User: My target is the large ribosomal subunit protein uL22c from Welwitschia mirabilis: MKTSTNKPNEEVRAFAKNIRMSAHKVRRVMDQIRGRPYAQAYILLKFLPYKACYPIFQLLNSAAANAKNNMSFKKELFVSRAEVNEATSSKRFHFRAKGRSFCIRKQTCHITIVLKQLPEQ

My starting binder is a nanobody: QVQLQESGGGLVQAGGSLRLSCAASGYTFSDYIFGWYRQAPGKEREFVAAIDDGGVTAYADSVKGRFTISRDNAKNTVYLQMNSLKPEDTAVYYCAANYPEDYGTQYWGQGTQVTVSS

Predicted structure:
């Protein structure tokens, strides 16, 4: 499985599965960073008062680090795609002192961030 | 343990300008990310602008091109220059500070009223 980024001006993608938050909460933050230069997205994720910022920030930095390490990305980066997909709800089993268990469904989502080099024009 | 004090609000005619100031104390100013939120009557608080320790800025789409955030580390002060003001900019403006490692935690000022008459 290859997600090649060896060519100039290609995109760099990062993906995280099974974030333990609803897609709606995560999408609220993703919508604010989509289309922004990386530096602006970076500040927004550090400034906005939402817990969803943390997993998104981690993913953004992972994508940026991969882009920087490829040496093919010489210009400033921007968030070309920021996507959230609902995932299958995870089940949690909670055990009680009475020896019974029950299932709690927890909403999860998958997130994708794609970075590209900013156009000079 | 950061203290923020806003100033510079007031009444202004549409198309006018105001400069808000936020004086910060009680911590190392240069380590924090600063910004502004605003809250109009009956509306949710909304993001306006932010500036990090390196001077990189971000703006809400509704104010981009009209508002400019800046910081003066020597004076421990953050500014919001508001130009081409519109009646929809009427709100209480709050200065806020985030320590970079404390996600979901912010320090807030008391707010300053900005009223833009049509």

How does it sit?

Model: It covers a mostly helical patch. Binder Ile33, Tyr37, Phe47, Ala50, Ala96 and Asn98 surround the target's own Phe47. CDR2 lies against target Ile43 and Leu44, while Tyr103 in CDR3 rests on target Lys46, Tyr54 and Phe57.

All structures and binding effects here are computed, not measured. Numbering is sequential along each chain, not an antibody scheme. Mutations are always in the binder, and each variant is compared with the template, the best design so far.

User: Do Phe34→Tyr and Asp102→Gly make a better or a worse binder?

Model: A better one, as predicted, so this becomes the template. Position 34 in CDR1 only grazes target Phe47 either way. In CDR3, Asp102 has no steady contact, whereas the glycine backbone hydrogen-bonds to target Lys46. Binder Tyr99 and Pro100 also gain backbone bonds, to target Lys46 and Tyr42. Glycine may let the loop settle closer, though neither mutation is tested alone.

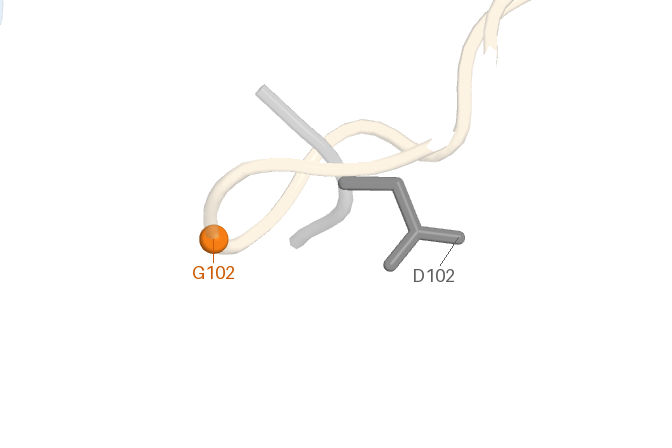
Asp102→Gly, with the old binder overlaid on the new pose and no target residue near enough to draw; close-ups show old side chains gray, new ones orange and target residues blue. In every panel, a dashed line is a polar contact in that particular model; the text follows the consensus of the predictions, so the two can differ.

User: My colleague thinks Gly35→Ile with Pro100→Gln binds more poorly than the template. Is that true?

Model: Yes, far more poorly in the prediction, with no reliable pose. In the template, Gly35 in CDR1 brushes target Phe47 and the Pro100 backbone bonds to target Tyr42. Isoleucine might crowd the phenyl ring, or losing proline might loosen CDR3.

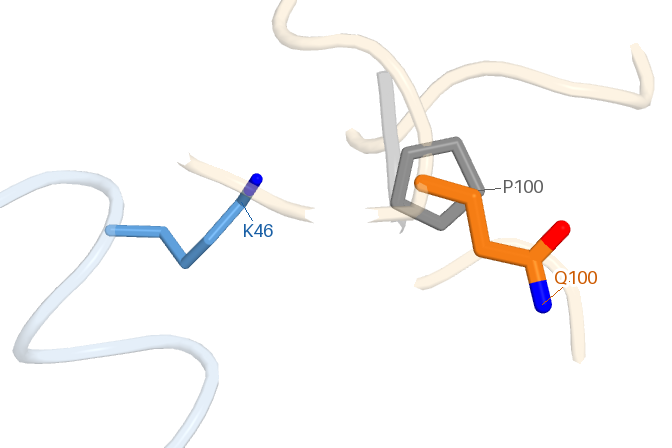
Pro100→Gln, overlaid on the template's pose, beside target Lys46.

User: If we introduce Val56→Thr and Gln106→Leu, should we expect improvement?

Model: Yes, improvement is expected, and both are carried forward. Thr56 in CDR2 keeps valine's contact with target Ala39 and adds Ile43. At the end of CDR3, Leu106 packs against target Phe47, which glutamine only skims in the template. Better nonpolar packing plausibly outweighs the hydrogen bonds lost at binder positions 98 to 100.

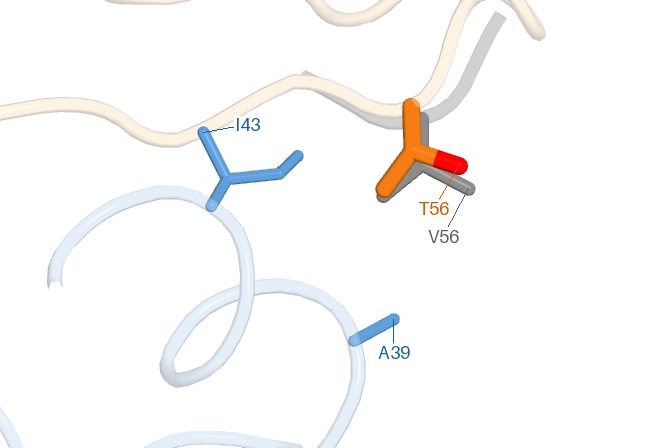
Val56→Thr with target Ala39 and Ile43.

User: Is the binder worse after Tyr103→Arg and Gly104→His?

Model: Yes, it is predicted to bind worse. Tyr103 lies against target Lys46, Cys53, Tyr54 and Phe57, and Gly104 lightly touches the neighboring target loop. Neither replacement holds a steady contact. This largely nonpolar patch probably suits a ring better than a charge.

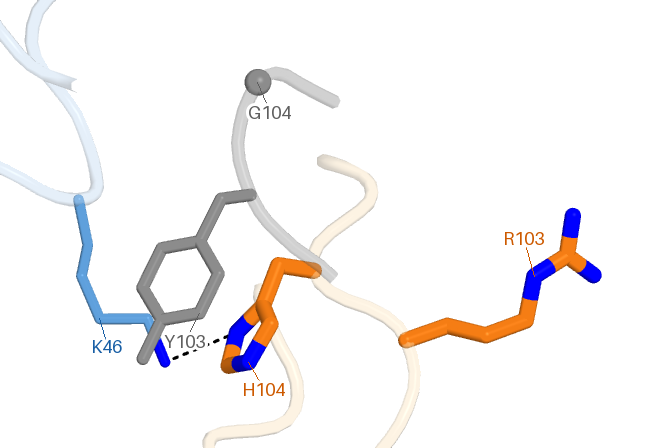
Tyr103→Arg and Gly104→His near target Lys46, with the old binder overlaid on the new pose.

User: Would Tyr103→Asp with Thr105→Tyr be better or worse?

Model: Far worse by prediction, and its placement is uncertain. Thr105 has no steady contact to lose, so I suspect position 103, where a short, charged aspartate cannot cover the target's aromatic rings.

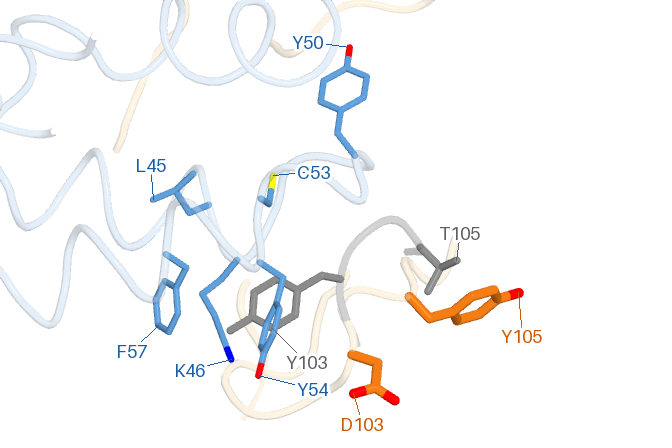
Tyr103→Asp and Thr105→Tyr, overlaid on the template's pose, with target Lys46, Tyr54, Phe57 and neighbors.

User: Is my colleague correct that Asp52→Ser with Asn98→Gln weakens binding?

Model: No, predicted binding is stronger, making this the template. Asn98 only grazes target Lys46 and Phe47. Glutamine, one carbon longer, packs on both and hydrogen-bonds to the lysine's side chain and backbone. In CDR2, Ser52 touches target Ile43 less than aspartate does, but binder Ala50 now meets it. Extra reach at 98 and removal of a charge beside isoleucine could both help.

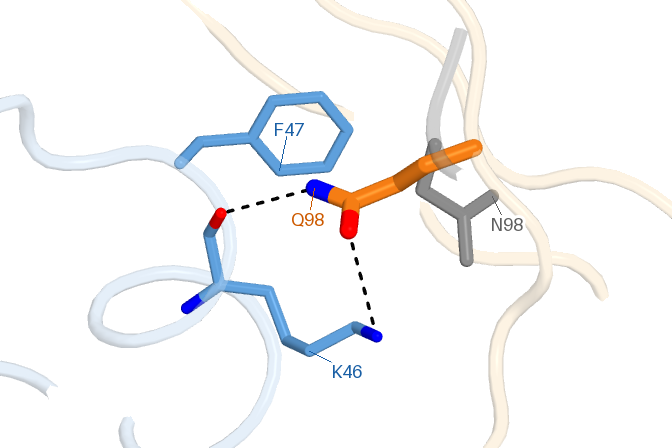
Asn98→Gln with target Lys46 and Phe47, the old binder overlaid on the new pose.

User: Should we expect a gain from Tyr99→Arg, Pro100→Glu and Thr105→Leu?

Model: No, expect a decline. Positions 99 and 100 keep their backbone bonds to target Lys46 and Tyr42, and 105 still has no steady partner. Binder Ala50 loses target Ile43, but the contacts explain little.

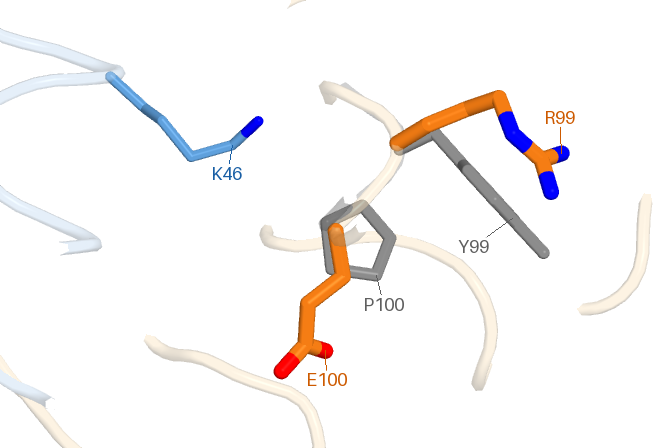
Pro100→Glu and Tyr99→Arg near target Lys46.

User: Do Asp53→Thr and Glu101→Tyr leave us with a worse binder?

Model: Yes, a far worse one in the model. Position 53 in CDR2 has no steady contact either way, and Tyr101 loses glutamate's faint touch on target Tyr42 and Lys46. Binder Gln98 loses its bond to that lysine's backbone, while framework Glu44 gains a salt bridge to target Arg28. The binder may be shifting, perhaps because two acids are gone near a basic target.

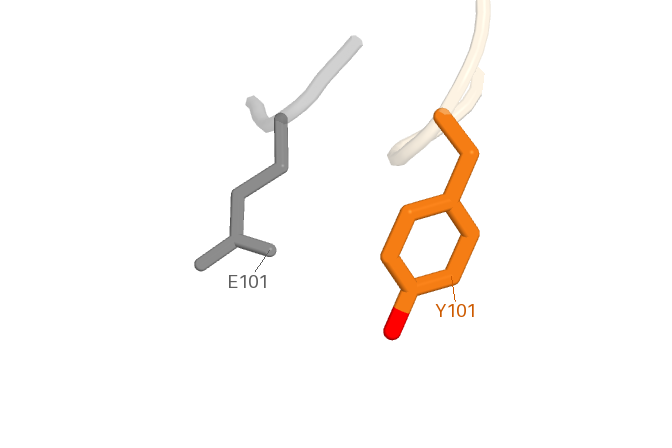
Glu101→Tyr, the old binder overlaid on the new pose, with no target residue near enough to draw.

User: How do Gly35→Val and Tyr103→Lys compare with the template?

Model: They are predicted to be far worse, with no dependable pose. Valine adds bulk beside target Phe47. Lysine removes a tyrosine that packs on target Lys46, Tyr54 and Phe57 and hydrogen-bonds to the target's Leu45 backbone. Either could be responsible.

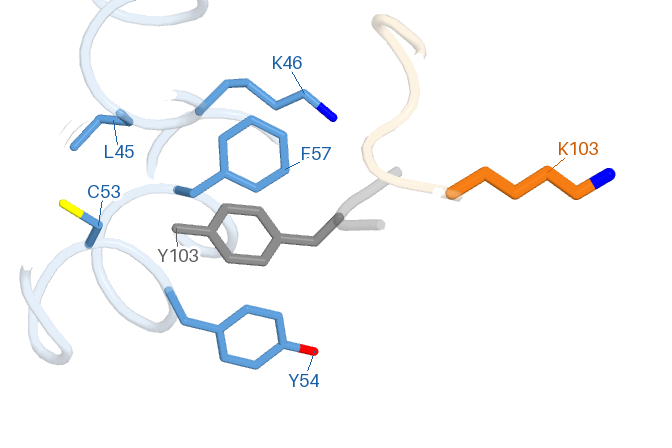
Tyr103→Lys, overlaid on the template's pose, with target Leu45, Lys46, Cys53, Tyr54 and Phe57.

User: My colleague expects poorer binding from Tyr99→His with Tyr103→Val. Do you agree?

Model: Yes, computed binding is much poorer. His99 loses the backbone bond to target Lys46. Val103 touches target Cys53 and Tyr54 but gives up Leu45, Lys46 and Phe57. Being nonpolar seems insufficient here without tyrosine's size and hydroxyl.

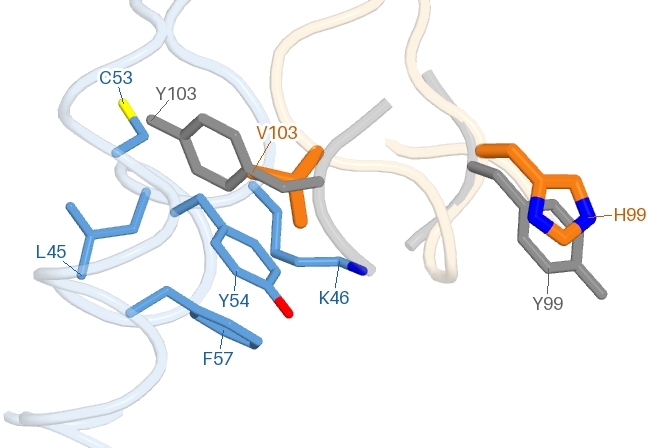
Tyr103→Val and Tyr99→His with target Lys46, Tyr54, Phe57 and neighbors, the old binder overlaid on the new pose.

User: If we introduce Ser52→Arg and Gly102→Ser, should the binder improve?

Model: No, expect a large decline. Arg52 packs more against target Ile43 than serine does, but binder Ala50 loses that contact. Ser102 lacks glycine's backbone bond to target Lys46, and binder Gln98 loses a bond there too. CDR3 may need a backbone shape that glycine adopts most easily.

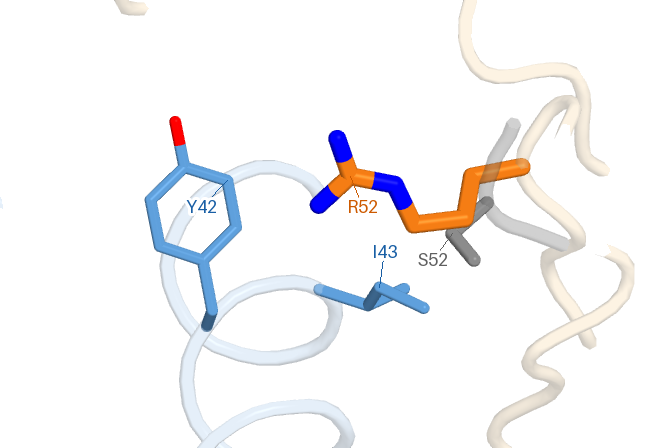
Ser52→Arg with target Tyr42 and Ile43.

User: Is binding worse with Gly35→Tyr and Thr56→Ile?

Model: Yes, far worse as modelled, and no pose is trustworthy. Isoleucine replaces a threonine resting on target Ala39 and Gln40. Every side chain tried at 35 accompanies an uncertain pose, suggesting that target Phe47 needs the room glycine leaves, though other mutations are present each time.

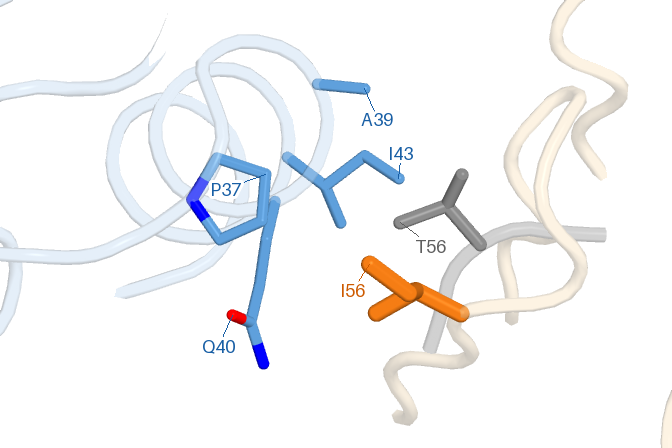
Thr56→Ile with target Pro37, Ala39, Gln40 and Ile43.

User: Better or worse with Ile33→Val and Gly102→Ala?

Model: Much worse, according to the prediction. In CDR1, the shorter Val33 keeps target Phe47 but no longer reaches Lys46. Ala102 loses glycine's bond to that lysine, and binder Gln98 loses its hydrogen bonds there. Even a methyl group at 102 may disturb the loop.

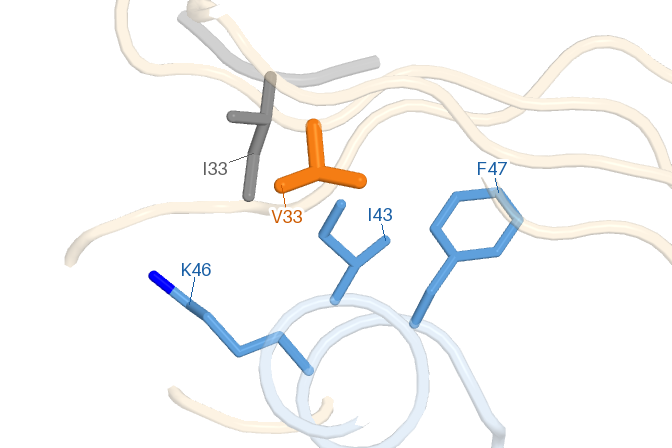
Ile33→Val with target Ile43, Lys46 and Phe47.

User: My colleague suspects that Ile33→Asp, Pro100→Glu and Glu101→Tyr together bind more poorly. Do they?

Model: No, predicted binding is comparable, and the template stays. Asp33 replaces packing on target Lys46 with a salt bridge, and touches target Ile43 and Phe47. The backbone bond at 100 moves from target Tyr42 to Lys46, while 101 remains peripheral. Hydrogen bonds lost by binder Gln98 and Tyr103 may offset the gains.

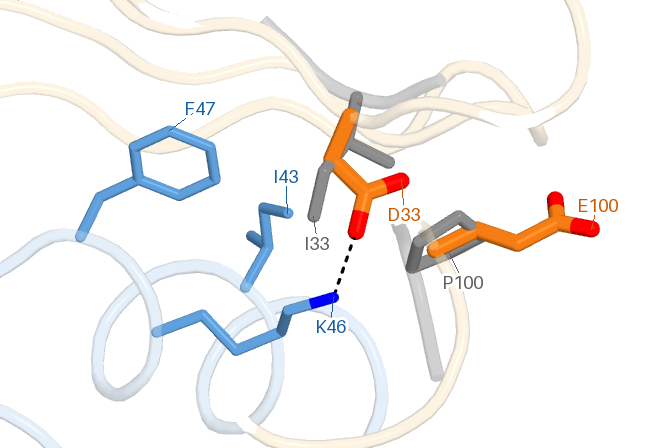
Ile33→Asp and Pro100→Glu with target Ile43, Lys46 and Phe47.

User: Should Ser52→Lys with Thr56→Ile bring an improvement?

Model: No, a large decline is expected. Lys52 reaches target Tyr42 and Ile43, and Ile56 trades target Gln40 for Ile43. Meanwhile, binder Gln98 loses its packing on target Phe47 and a bond to Lys46. A bulkier CDR2 may gain contacts at the edge while unseating the center.

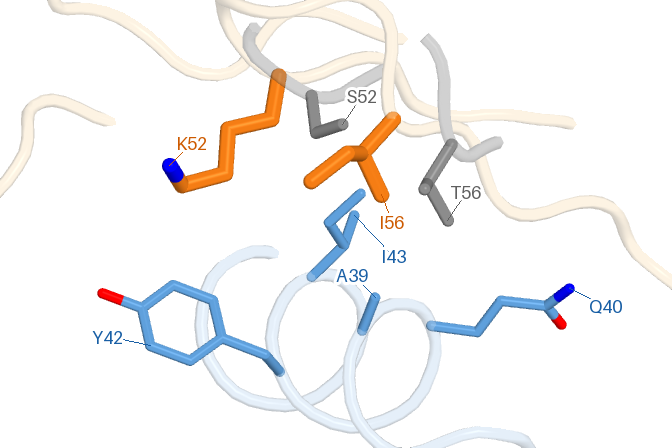
Thr56→Ile and Ser52→Lys with target Ala39, Gln40, Tyr42 and Ile43.

User: Is the binder worse after Ile33→Asp, Tyr34→Phe and Gln98→Ser?

Model: Yes, its predicted binding is weaker. Asp33 again pairs with target Lys46, and position 34 still only brushes target Phe47. Ser98 keeps a hydrogen bond to the lysine but loses glutamine's packing and its bond to the target backbone, so it is probably too short.

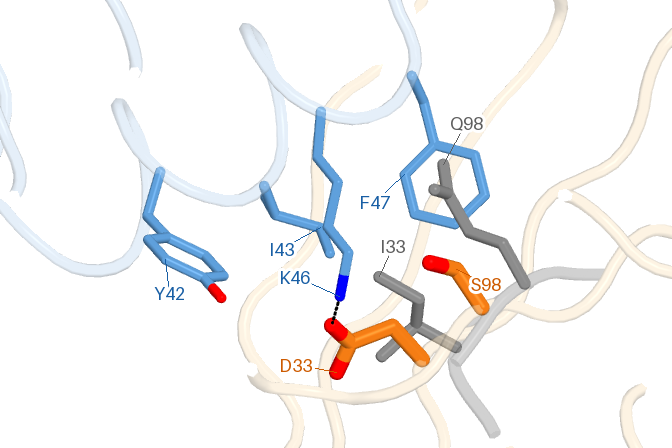
Ile33→Asp and Gln98→Ser with target Tyr42, Ile43, Lys46 and Phe47.

User: Do Tyr34→Asp and Ala58→Gly help or hurt?

Model: They are predicted to hurt greatly, leaving no credible pose. Gly58 removes the CDR2 methyl that rests on target Leu44. Tyr34 hardly contacts the target, but its ring may support the nanobody's fold in a way aspartate cannot.

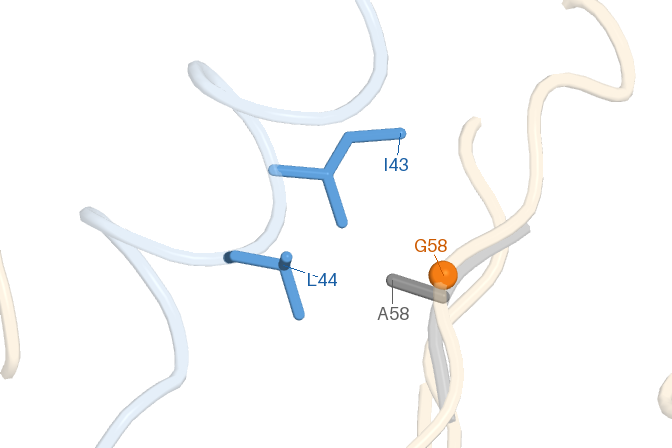
Ala58→Gly with target Ile43 and Leu44.

User: Is it true, as my colleague thinks, that Ile33→Asp, Tyr99→Arg and Pro100→Ala weaken binding?

Model: No, binding is predicted to strengthen, and this becomes the template. Asp33 forms its salt bridge to target Lys46, Arg99 keeps the backbone bond to it, and the backbone bond at 100 switches to it from target Tyr42. Binder Tyr103 adds target Cys53, although it and Gln98 each lose a hydrogen bond. Asp33 and Arg99 also appear in variants that do not improve, so the credit belongs to the combination, and the contacts do not fully explain why.

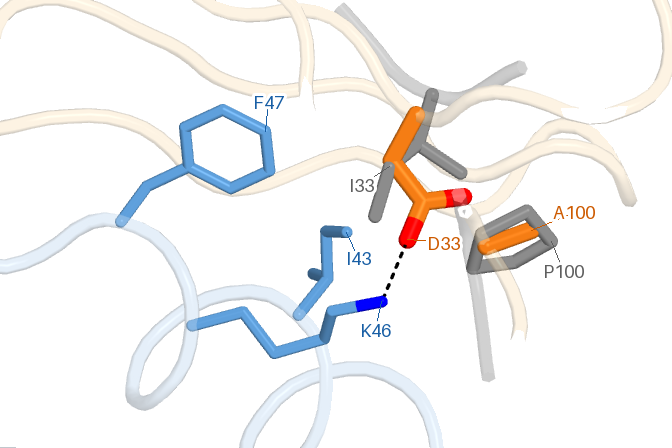
Ile33→Asp and Pro100→Ala with target Ile43, Lys46 and Phe47.

User: Which design is best overall?

Model: That latest template, which has a confidently modelled interface and is predicted to bind far better than the start: QVQLQESGGGLVQAGGSLRLSCAASGYTFSDYDYGWYRQAPGKEREFVAAISDGGTTAYADSVKGRFTISRDNAKNTVYLQMNSLKPEDTAVYYCAAQRAEGYGTLYWGQGTQVTVSS

It carries Ile33→Asp, Phe34→Tyr, Asp52→Ser, Val56→Thr, Asn98→Gln, Tyr99→Arg, Pro100→Ala, Asp102→Gly and Gln106→Leu.

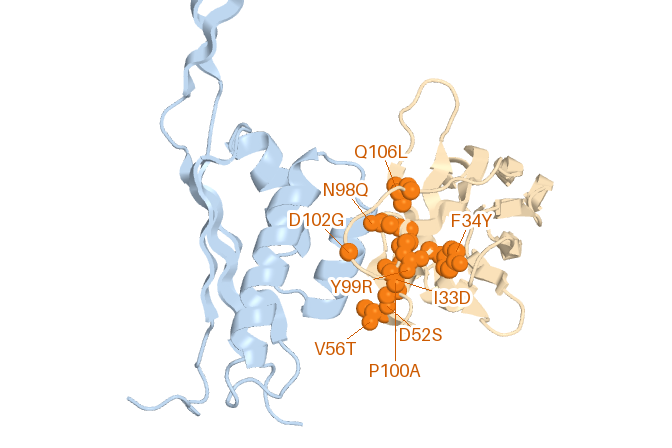
The final complex, target pale blue and binder pale orange, with side chains that differ from the start as orange spheres.

User: What does this target want from a binder?

Model: The predictions favor enclosing target Phe47 with binder Tyr37, Phe47, Ala50, Gln98 and Leu106, while Gly35 leaves room. They favor polar partners for target Lys46: a glutamine long enough to reach from 98, the CDR3 backbone at 99, 100 and Gly102, and, in a suitable combination, Asp33. Binder Tyr103 covers target Tyr54 and Phe57, and small CDR2 residues, Ser52, Thr56 and Ala58, fit along the target helix from Ala39 to Leu44.

They disfavor side chains at 35 or 102, charged or small residues at 103, long basic ones at 52, isoleucine at 56 and shortening 98. Because these mutations come in groups, each preference is an inference.